Substitutions in a minibinder designed against a Pseudomonas DUF3757 domain-containing protein

The starting design is a helical minibinder of 63 residues, modelled against a DUF3757 domain-containing protein from Pseudomonas.

Target sequence: MNNPWRITGTVALLILLSAPAYAELATIKHGDKWSSDQKESDHDFRCPSNQVLVGRKHSGDENADTNFLCATVFQKETLKTFNETKQNVGTWTYASCPEPKIMTGRGRSGDEEEPYWIYCSEVRDVWGHALVPTWTSDKEGKESDHEAVCEKNQVLAGMRLSGDENGQTFYYCAELY

Starting binder sequence: QDPAFYAQLAVVAAEVTPERARELVALATSKEHLVEAIKAIGNRPRTNPGLREIAEDIRRRLQ

Folding the sequences together gives this model.
Amino acid sequence: MNNPWRITGTVALLILLSAPAYAELATIKHGDKWSSDQKESDHDFRCPSNQVLVGRKHSGDENADTNFLCATVFQKETLKTFNETKQNVGTWTYASCPEPKIMTGRGRSGDEEEPYWIYCSEVRDVWGHALVPTWTSDKEGKESDHEAVCEKNQVLAGMRLSGDENGQTFYYCAELY
Amino acid sequence: QDPAFYAQLAVVAAEVTPERARELVALATSKEHLVEAIKAIGNRPRTNPGLREIAEDIRRRLQ
Repeated sequence: MNNPWRITGTVALLILLSAPAYAELATIKHGDKWSSDQKESDHDFRCPSNQVLVGRKHSGDENADTNFLCATVFQKETLKTFNETKQNVGTWTYASCPEPKIMTGRGRSGDEEEPYWIYCSEVRDVWGHALVPTWTSDKEGKESDHEAVCEKNQVLAGMRLSGDENGQTFYYCAELY
Repeated sequence: QDPAFYAQLAVVAAEVTPERARELVALATSKEHLVEAIKAIGNRPRTNPGLREIAEDIRRRLQ
């Protein structure tokens, strides 16, 4: 009878490893400026090193510009992004970065019948663990005329293009823990 | 207290449902518990109204 921990030794260990170091909502510091103009029908945008996507705007058709807003992530220090992947997205389909990733870029090439793509990366805390994105809100607007920016301390985790330029574009915003 | 919360967290991690998440939040006694709960829910509130209500409650209590 030497172990008072018989109830859940393995579970207790996991609980200790998930200690309060993960308890803090990450702060998102938006960049000061929208990106340079990107042609909607022909771009391959990535945020600057270690930045994440927090907004997009577009006005006009596929020959007009789209612009992106990036941000840095802070939790105890400015954090870095890792393990970037590219994901093709068909028209009318929802795309979310696979957990624990969030958006770090977007691109499109060709006419509006071609799929676009998103870049997804994870953000790691000072201990090397990926922050967990938690859905918080949606943004939407007419594809041909909108400006969408995630709320304070949120980042883009996915988007959905619904139809042509007269359709709605949806953005999924998440907090990072 | 803490053991009960973490036992329910494991139940939620196995299958995230509004009922299980609601019970988890009812056991929460700290900000750290609430953070673990919302992390366990993840992005599911986007397509699950029951989890959306719970996530919104957690956020109000964290702010």

From binder helix 3, V35 rests on target A23 and Y177, I38 on target T134 and Y177, and K39 on target V132 and Y177. The following loop forms a backbone hydrogen bond between binder G42 and target W135. In helix 4, binder P45 and R46 also meet that tryptophan, with R46 reaching target Y94 and Y172. Helix 5 places binder R52 against target W135, R59 against target T136 and E175, and L62 against target Y177.

All structures and binding outcomes here are computed, and none rests on experimental measurement. Each variant is made from, and compared with, the best design so far, called the template.

Carrying P45A, the design is probably a much stronger binder than the starting template. The proline in helix 4 lies against target W135, whereas alanine only grazes it. Nearby, binder N43 gains a backbone hydrogen bond to target E99, and binder R44 a salt bridge to the same glutamate. Removing the rigid ring may let this segment settle closer to the target. P45A is carried forward.

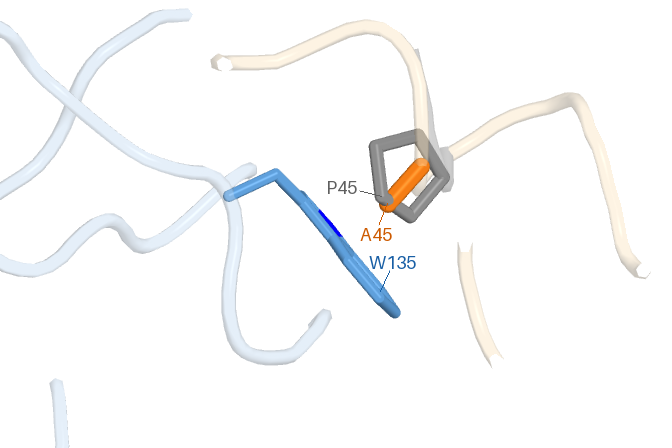
P45A beside target W135, with the old side chain gray, the new one orange and target residues blue. Dashes in these pictures mark polar contacts in a single prediction; the description keeps to bonds found in a majority of the models.

The predicted effect of R46K on binding is a reduction. Lysine keeps the positive charge and, like arginine, lies against target Y94, W135 and Y172. It may fit these aromatic rings less well, but the unchanged contacts do not explain the loss. The template retains R46.

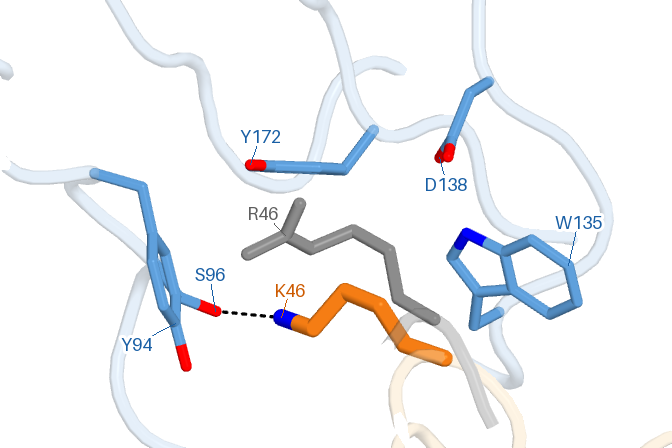
R46K with target Y94, S96, W135, D138 and Y172.

The effect of K39I is computed to be strongly detrimental. Isoleucine in helix 3 still meets target V132 and Y177, and binder E36 now touches target P20. However, the binder loses the G42 hydrogen bond to target W135, the N43 contact with target P133 and the R44 salt bridge to target E99. The branched side chain seems to shift the binder at the expense of the neighboring loop and helix. Lysine stays.

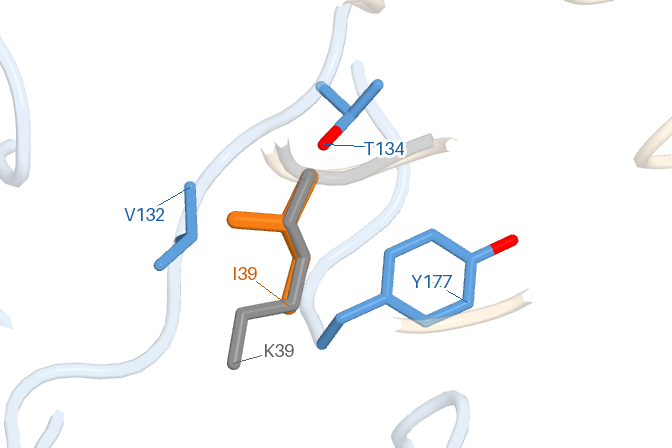
K39I with target V132, T134 and Y177, the old binder overlaid on the new pose.

With K39R and R46V together, the variant probably binds far more weakly than the template. Binder R39 adds a contact with target A23 and a hydrogen bond to the backbone of target Y177, while V46 keeps the aromatic partners of R46. Binder R52 gains a salt bridge to target D138, but N43 loses its packing on target W135, and R59 its hydrogen bond to target T136 and salt bridge to target E175. The loss cannot be assigned to either substitution, and the pair is dropped.

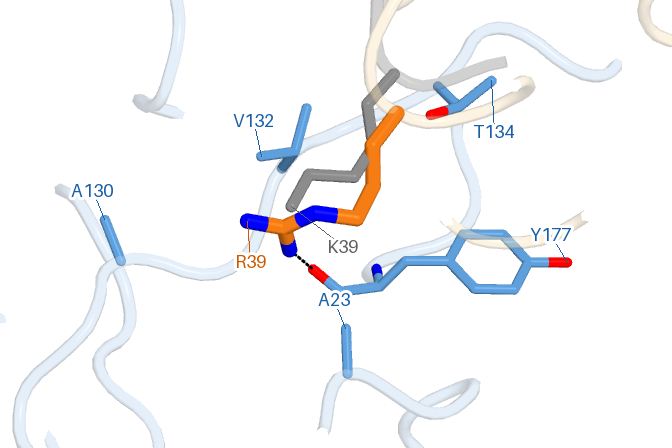
K39R with target A23, A130, V132, T134 and Y177.

For R59Y, the expected effect on binding is a large reduction. The arginine in helix 5 hydrogen-bonds to target T136 and the backbone of target W135, and pairs with target E175. The tyrosine variant has no reliable modelled pose, perhaps because a stiff, neutral ring suits this polar site poorly. It is set aside.

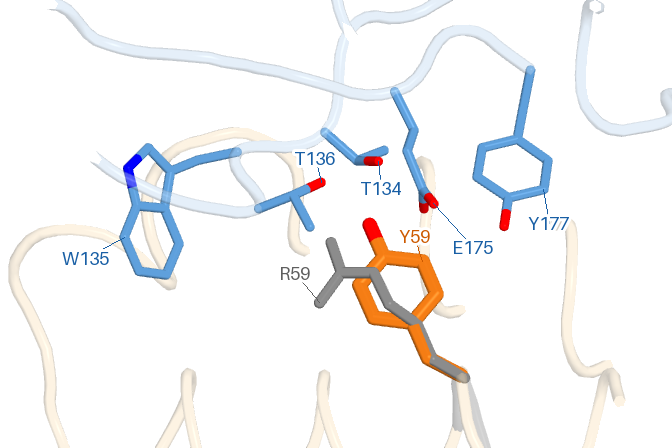
R59Y overlaid on the earlier design's pose, with target T134, W135, T136, E175 and Y177.

The effect of A13R is predicted to be neutral. Neither residue at this helix 1 position makes steady contact with the target. The backbone hydrogen bond from binder N43 to target E99 disappears without evident cost, and the template is unchanged.

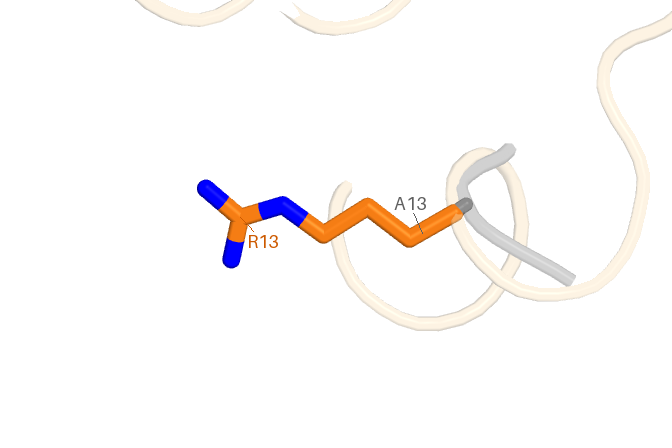
A13R, with no target residue close enough to be drawn.

Carrying N43I and R46V, the variant is probably a stronger binder than the template. Binder N43 touches target P133 and W135 and hydrogen-bonds to target E99 and W135; isoleucine keeps only the P133 contact. Valine again lies against target Y94, W135 and Y172. Elsewhere, binder T47 reaches target Y94, E56 reaches target W135 and R52 pairs with target D138, while R59 loses a hydrogen bond to target T136 and L62 loosens from target Y177.

Nonpolar side chains plausibly suit this patch of proline and aromatic rings, although neither substitution is isolated. The result also casts suspicion on K39R in the earlier pairing with R46V. Both N43I and R46V join the template.

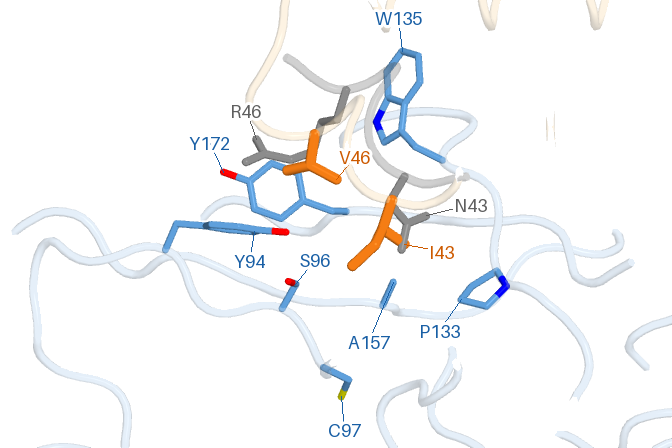
N43I and R46V with target Y94, S96, C97, P133, W135, A157 and Y172.

The modelled effect of T47Y with R59N is a large reduction in binding. In the template, binder T47 rests on target Y94, and R59 engages target T136 and E175. No dependable pose emerges for the variant. Tyrosine could crowd the first site, or the short, neutral asparagine could fail to reach the second. Neither is kept.

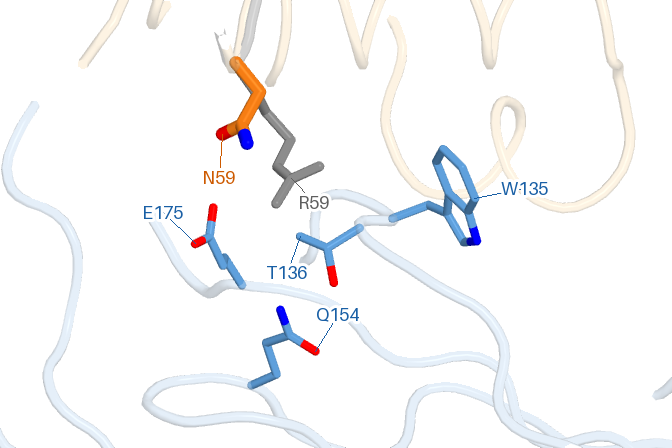
R59N overlaid on the earlier design's pose, with target W135, T136, Q154 and E175.

The effect of R59K is expected to be neutral. Lysine still lies against target T136 but lacks the hydrogen bond to its backbone and the salt bridge to target E175, while binder A55 moves against target W135. Those particular bonds therefore appear dispensable, and a long, flexible, positive side chain may suffice. The template keeps arginine.

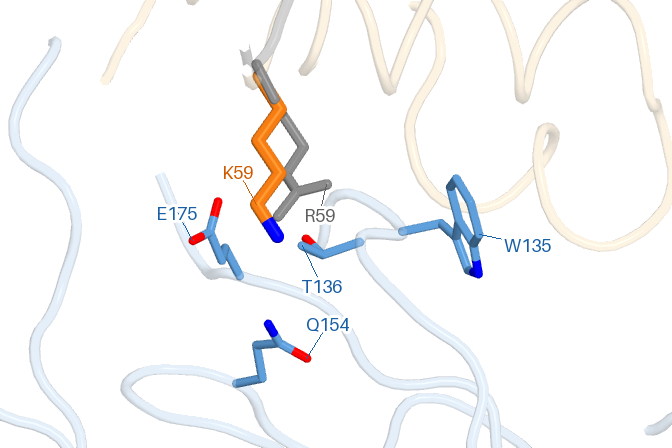
R59K with target W135, T136, Q154 and E175.

With K39Y, the variant is probably a far weaker binder than the template. Lysine lies along target V132 and Y177, whereas the tyrosine variant cannot be placed with confidence. Taken with K39I, this suggests a site that prefers a slender, flexible chain to added hydrophobic bulk. K39 remains.

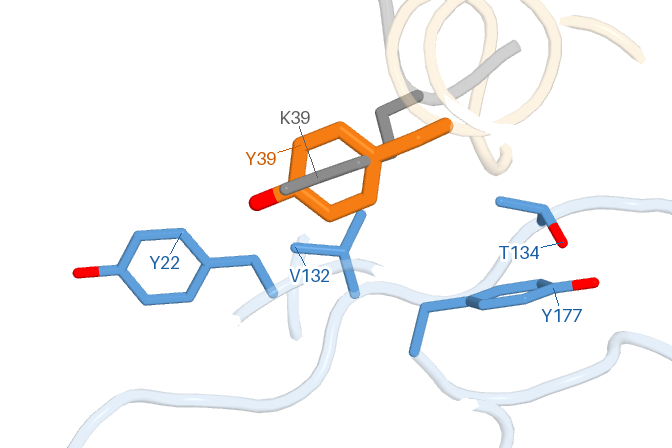
K39Y with target Y22, V132, T134 and Y177.

The predicted effect of R52V with E56R is a steep reduction in binding. Valine still touches target W135 but cannot form the arginine's salt bridge to target D138. R56 only brushes the tryptophan that E56 rests on, and binder K31 and V35 gain contacts with target Y22. The lost charge pair is a plausible cause, though the charge reversal at position 56 may contribute. Both are discarded.

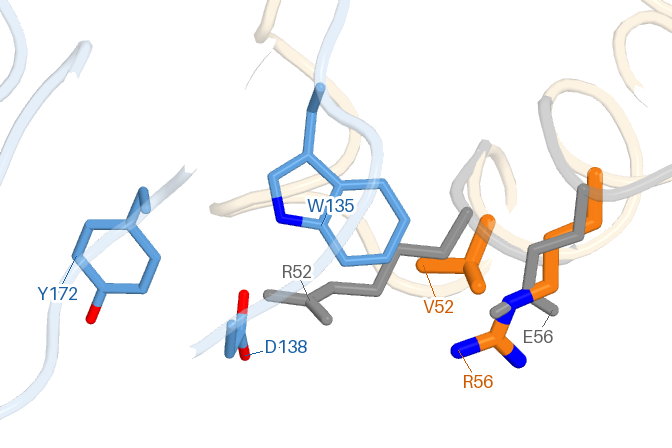
R52V and E56R with target W135, D138 and Y172.

The joint effect of I43V and A55F is computed to be strongly detrimental. Binder I43 rests on target P133 and A55 just skims target W135, but the variant yields no trustworthy pose. Valine shortens one side chain, while phenylalanine adds a ring where space may be scarce. Their effects cannot be separated, and the template stands.

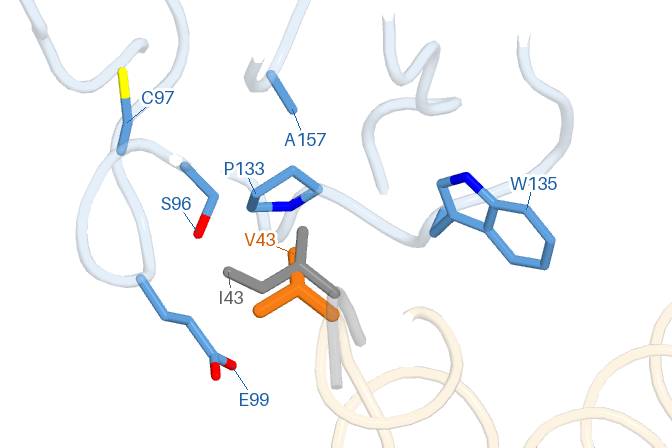
I43V with target S96, C97, E99, P133, W135 and A157.

Carrying G42L and L62Y, the variant probably binds much more weakly than the template. Binder G42 supplies the backbone hydrogen bond to target W135, while L62 is at the fringe of target Y177. The variant's placement is uncertain. Leucine may obstruct a close approach that glycine allows, but L62Y could share responsibility. Neither is adopted.

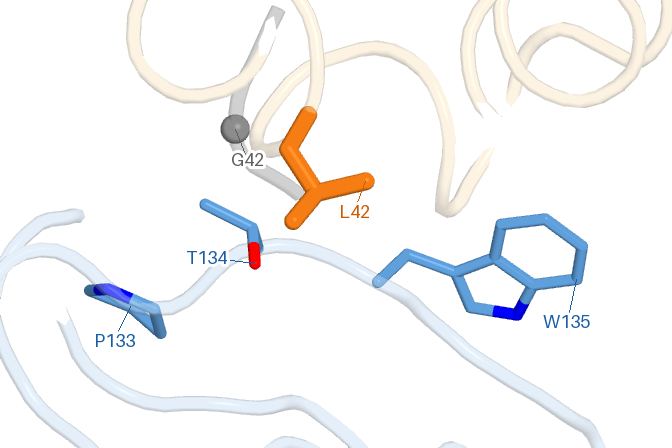
G42L overlaid on the earlier design's pose, with target P133, T134 and W135.

For E36L with A45L, the expected effect on binding is a large reduction. Binder E36 hardly meets target Y22, whereas A45 now sits against target W135. No convincing pose is found for the variant. Given the gain from P45A, crowding at position 45 is a reasonable but unproven explanation. The pair is not retained.

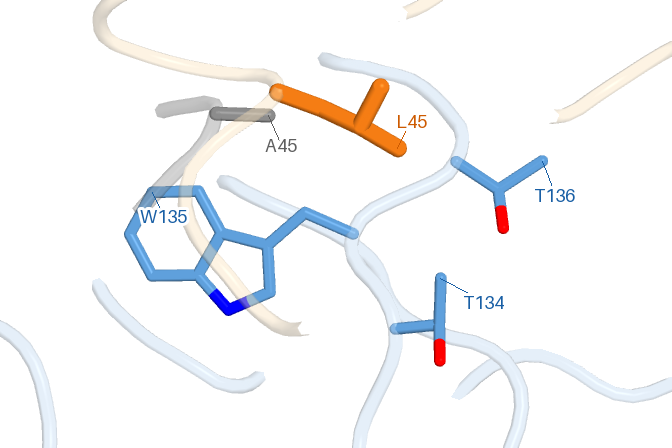
A45L with target T134, W135 and T136.

The effect of E36Q is predicted to be neutral. Glutamate and glutamine both make only glancing contact with target Y22, so the negative charge seems to matter little at this edge of the interface. E36 stays in the template.

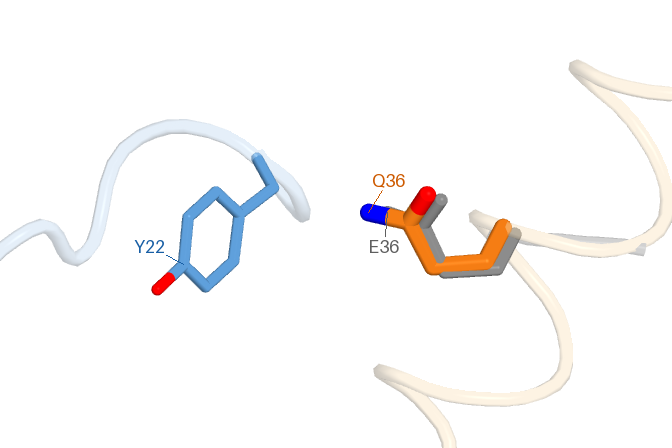
E36Q beside target Y22.

With I38S and R52W, the variant is probably a far weaker binder than the template. Serine removes much of a nonpolar side chain that covers target T134 and Y177, and tryptophan removes the charge that pairs with target D138. The variant has no well-defined pose, and either change could be responsible. Both are rejected.

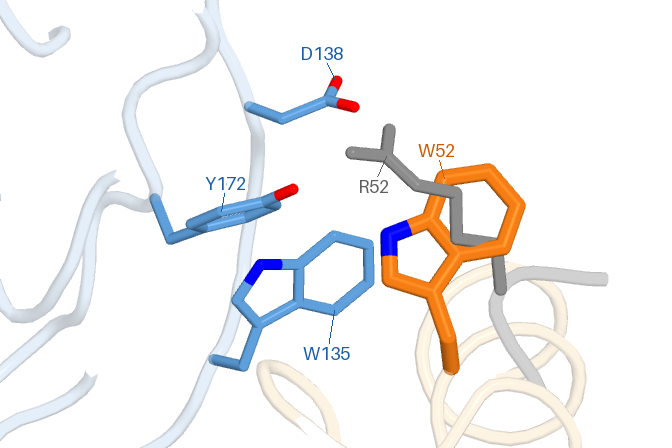
R52W with target W135, D138 and Y172.

The modelled effect of R52W alone is a large reduction in binding. The new ring lies against target W135, but the salt bridge to target D138 is gone, and binder E56 loses its contact with target W135. This substitution is thus enough for a large loss without I38S. As with the R52V variant, touching the tryptophan does not appear to make up for the missing charge. R52 is retained.

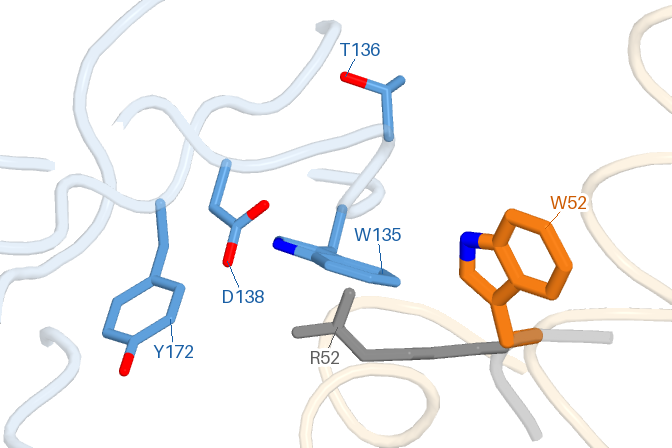
R52W with target W135, T136, D138 and Y172.

The effect of D57E is computed to be neutral. This helix 5 position has no steady target contact with either acidic residue, so the extra methylene presumably changes little. The template keeps aspartate.

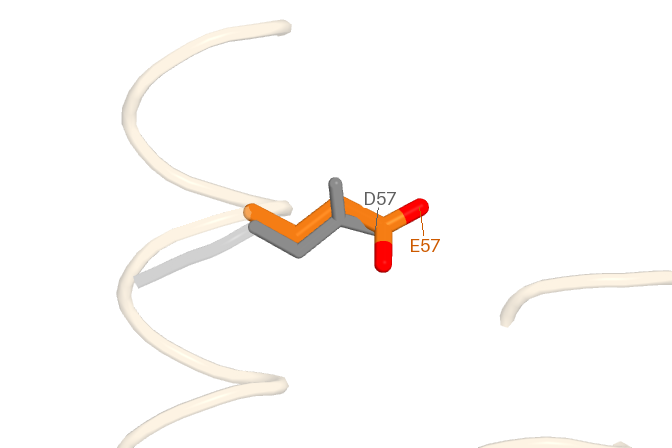
D57E, with no target residue near enough to be drawn.

Carrying L62A, the variant is probably a weaker binder than the template. The leucine's light contact with target Y177 vanishes, and binder I38 also loses that tyrosine. Binder A55 gains a contact with target W135 and R59 a hydrogen bond to target T136, apparently without compensating. Leucine may help hold I38 in place, and it is kept.

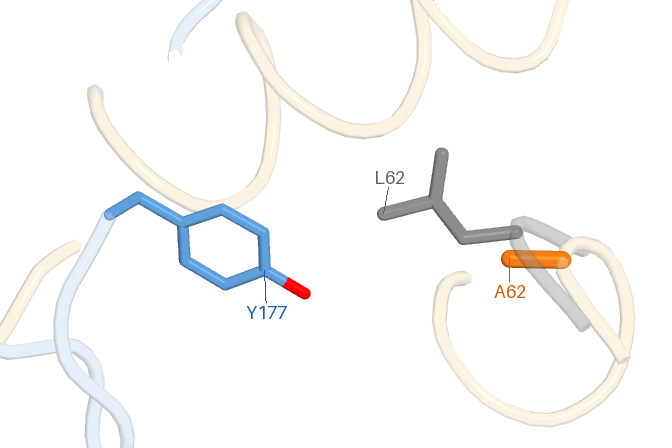
L62A beside target Y177.

The best design overall carries N43I, P45A and R46V. It has a confidently modelled interface and is predicted to bind far better than the starting design.

Final binder sequence: QDPAFYAQLAVVAAEVTPERARELVALATSKEHLVEAIKAIGIRAVTNPGLREIAEDIRRRLQ

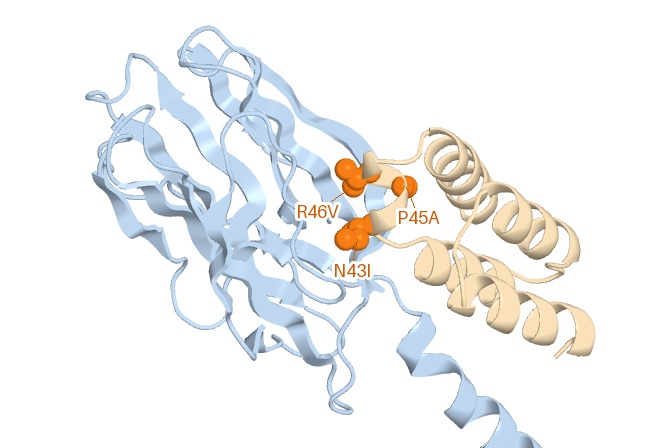
The final complex, with the target pale blue, the binder pale orange and side chains that differ from the start shown as orange spheres.

Against this target, the predictions favor a binder that closely surrounds target W135. In the best design, binder G42 bonds to its backbone, a small alanine at 45 leaves room for its ring, and nonpolar I43 and V46, favored as a pair, cover target P133 and the aromatic patch of Y94, W135 and Y172. Positive side chains face the surrounding acids: binder R44 at target E99, R52 at target D138, and arginine or lysine at 59 near target E175. Around target Y177, the models favor lysine at binder position 39 and leucine at 62, alongside nonpolar V35 and I38.

The predictions argue against replacing K39, removing the positive charge at 52 or 59, or trimming L62 to alanine. Larger residues at binder positions 42, 45, 47 and 55 also fare poorly, although each appears only alongside another substitution. The peripheral changes A13R, E36Q and D57E offer no predicted gain.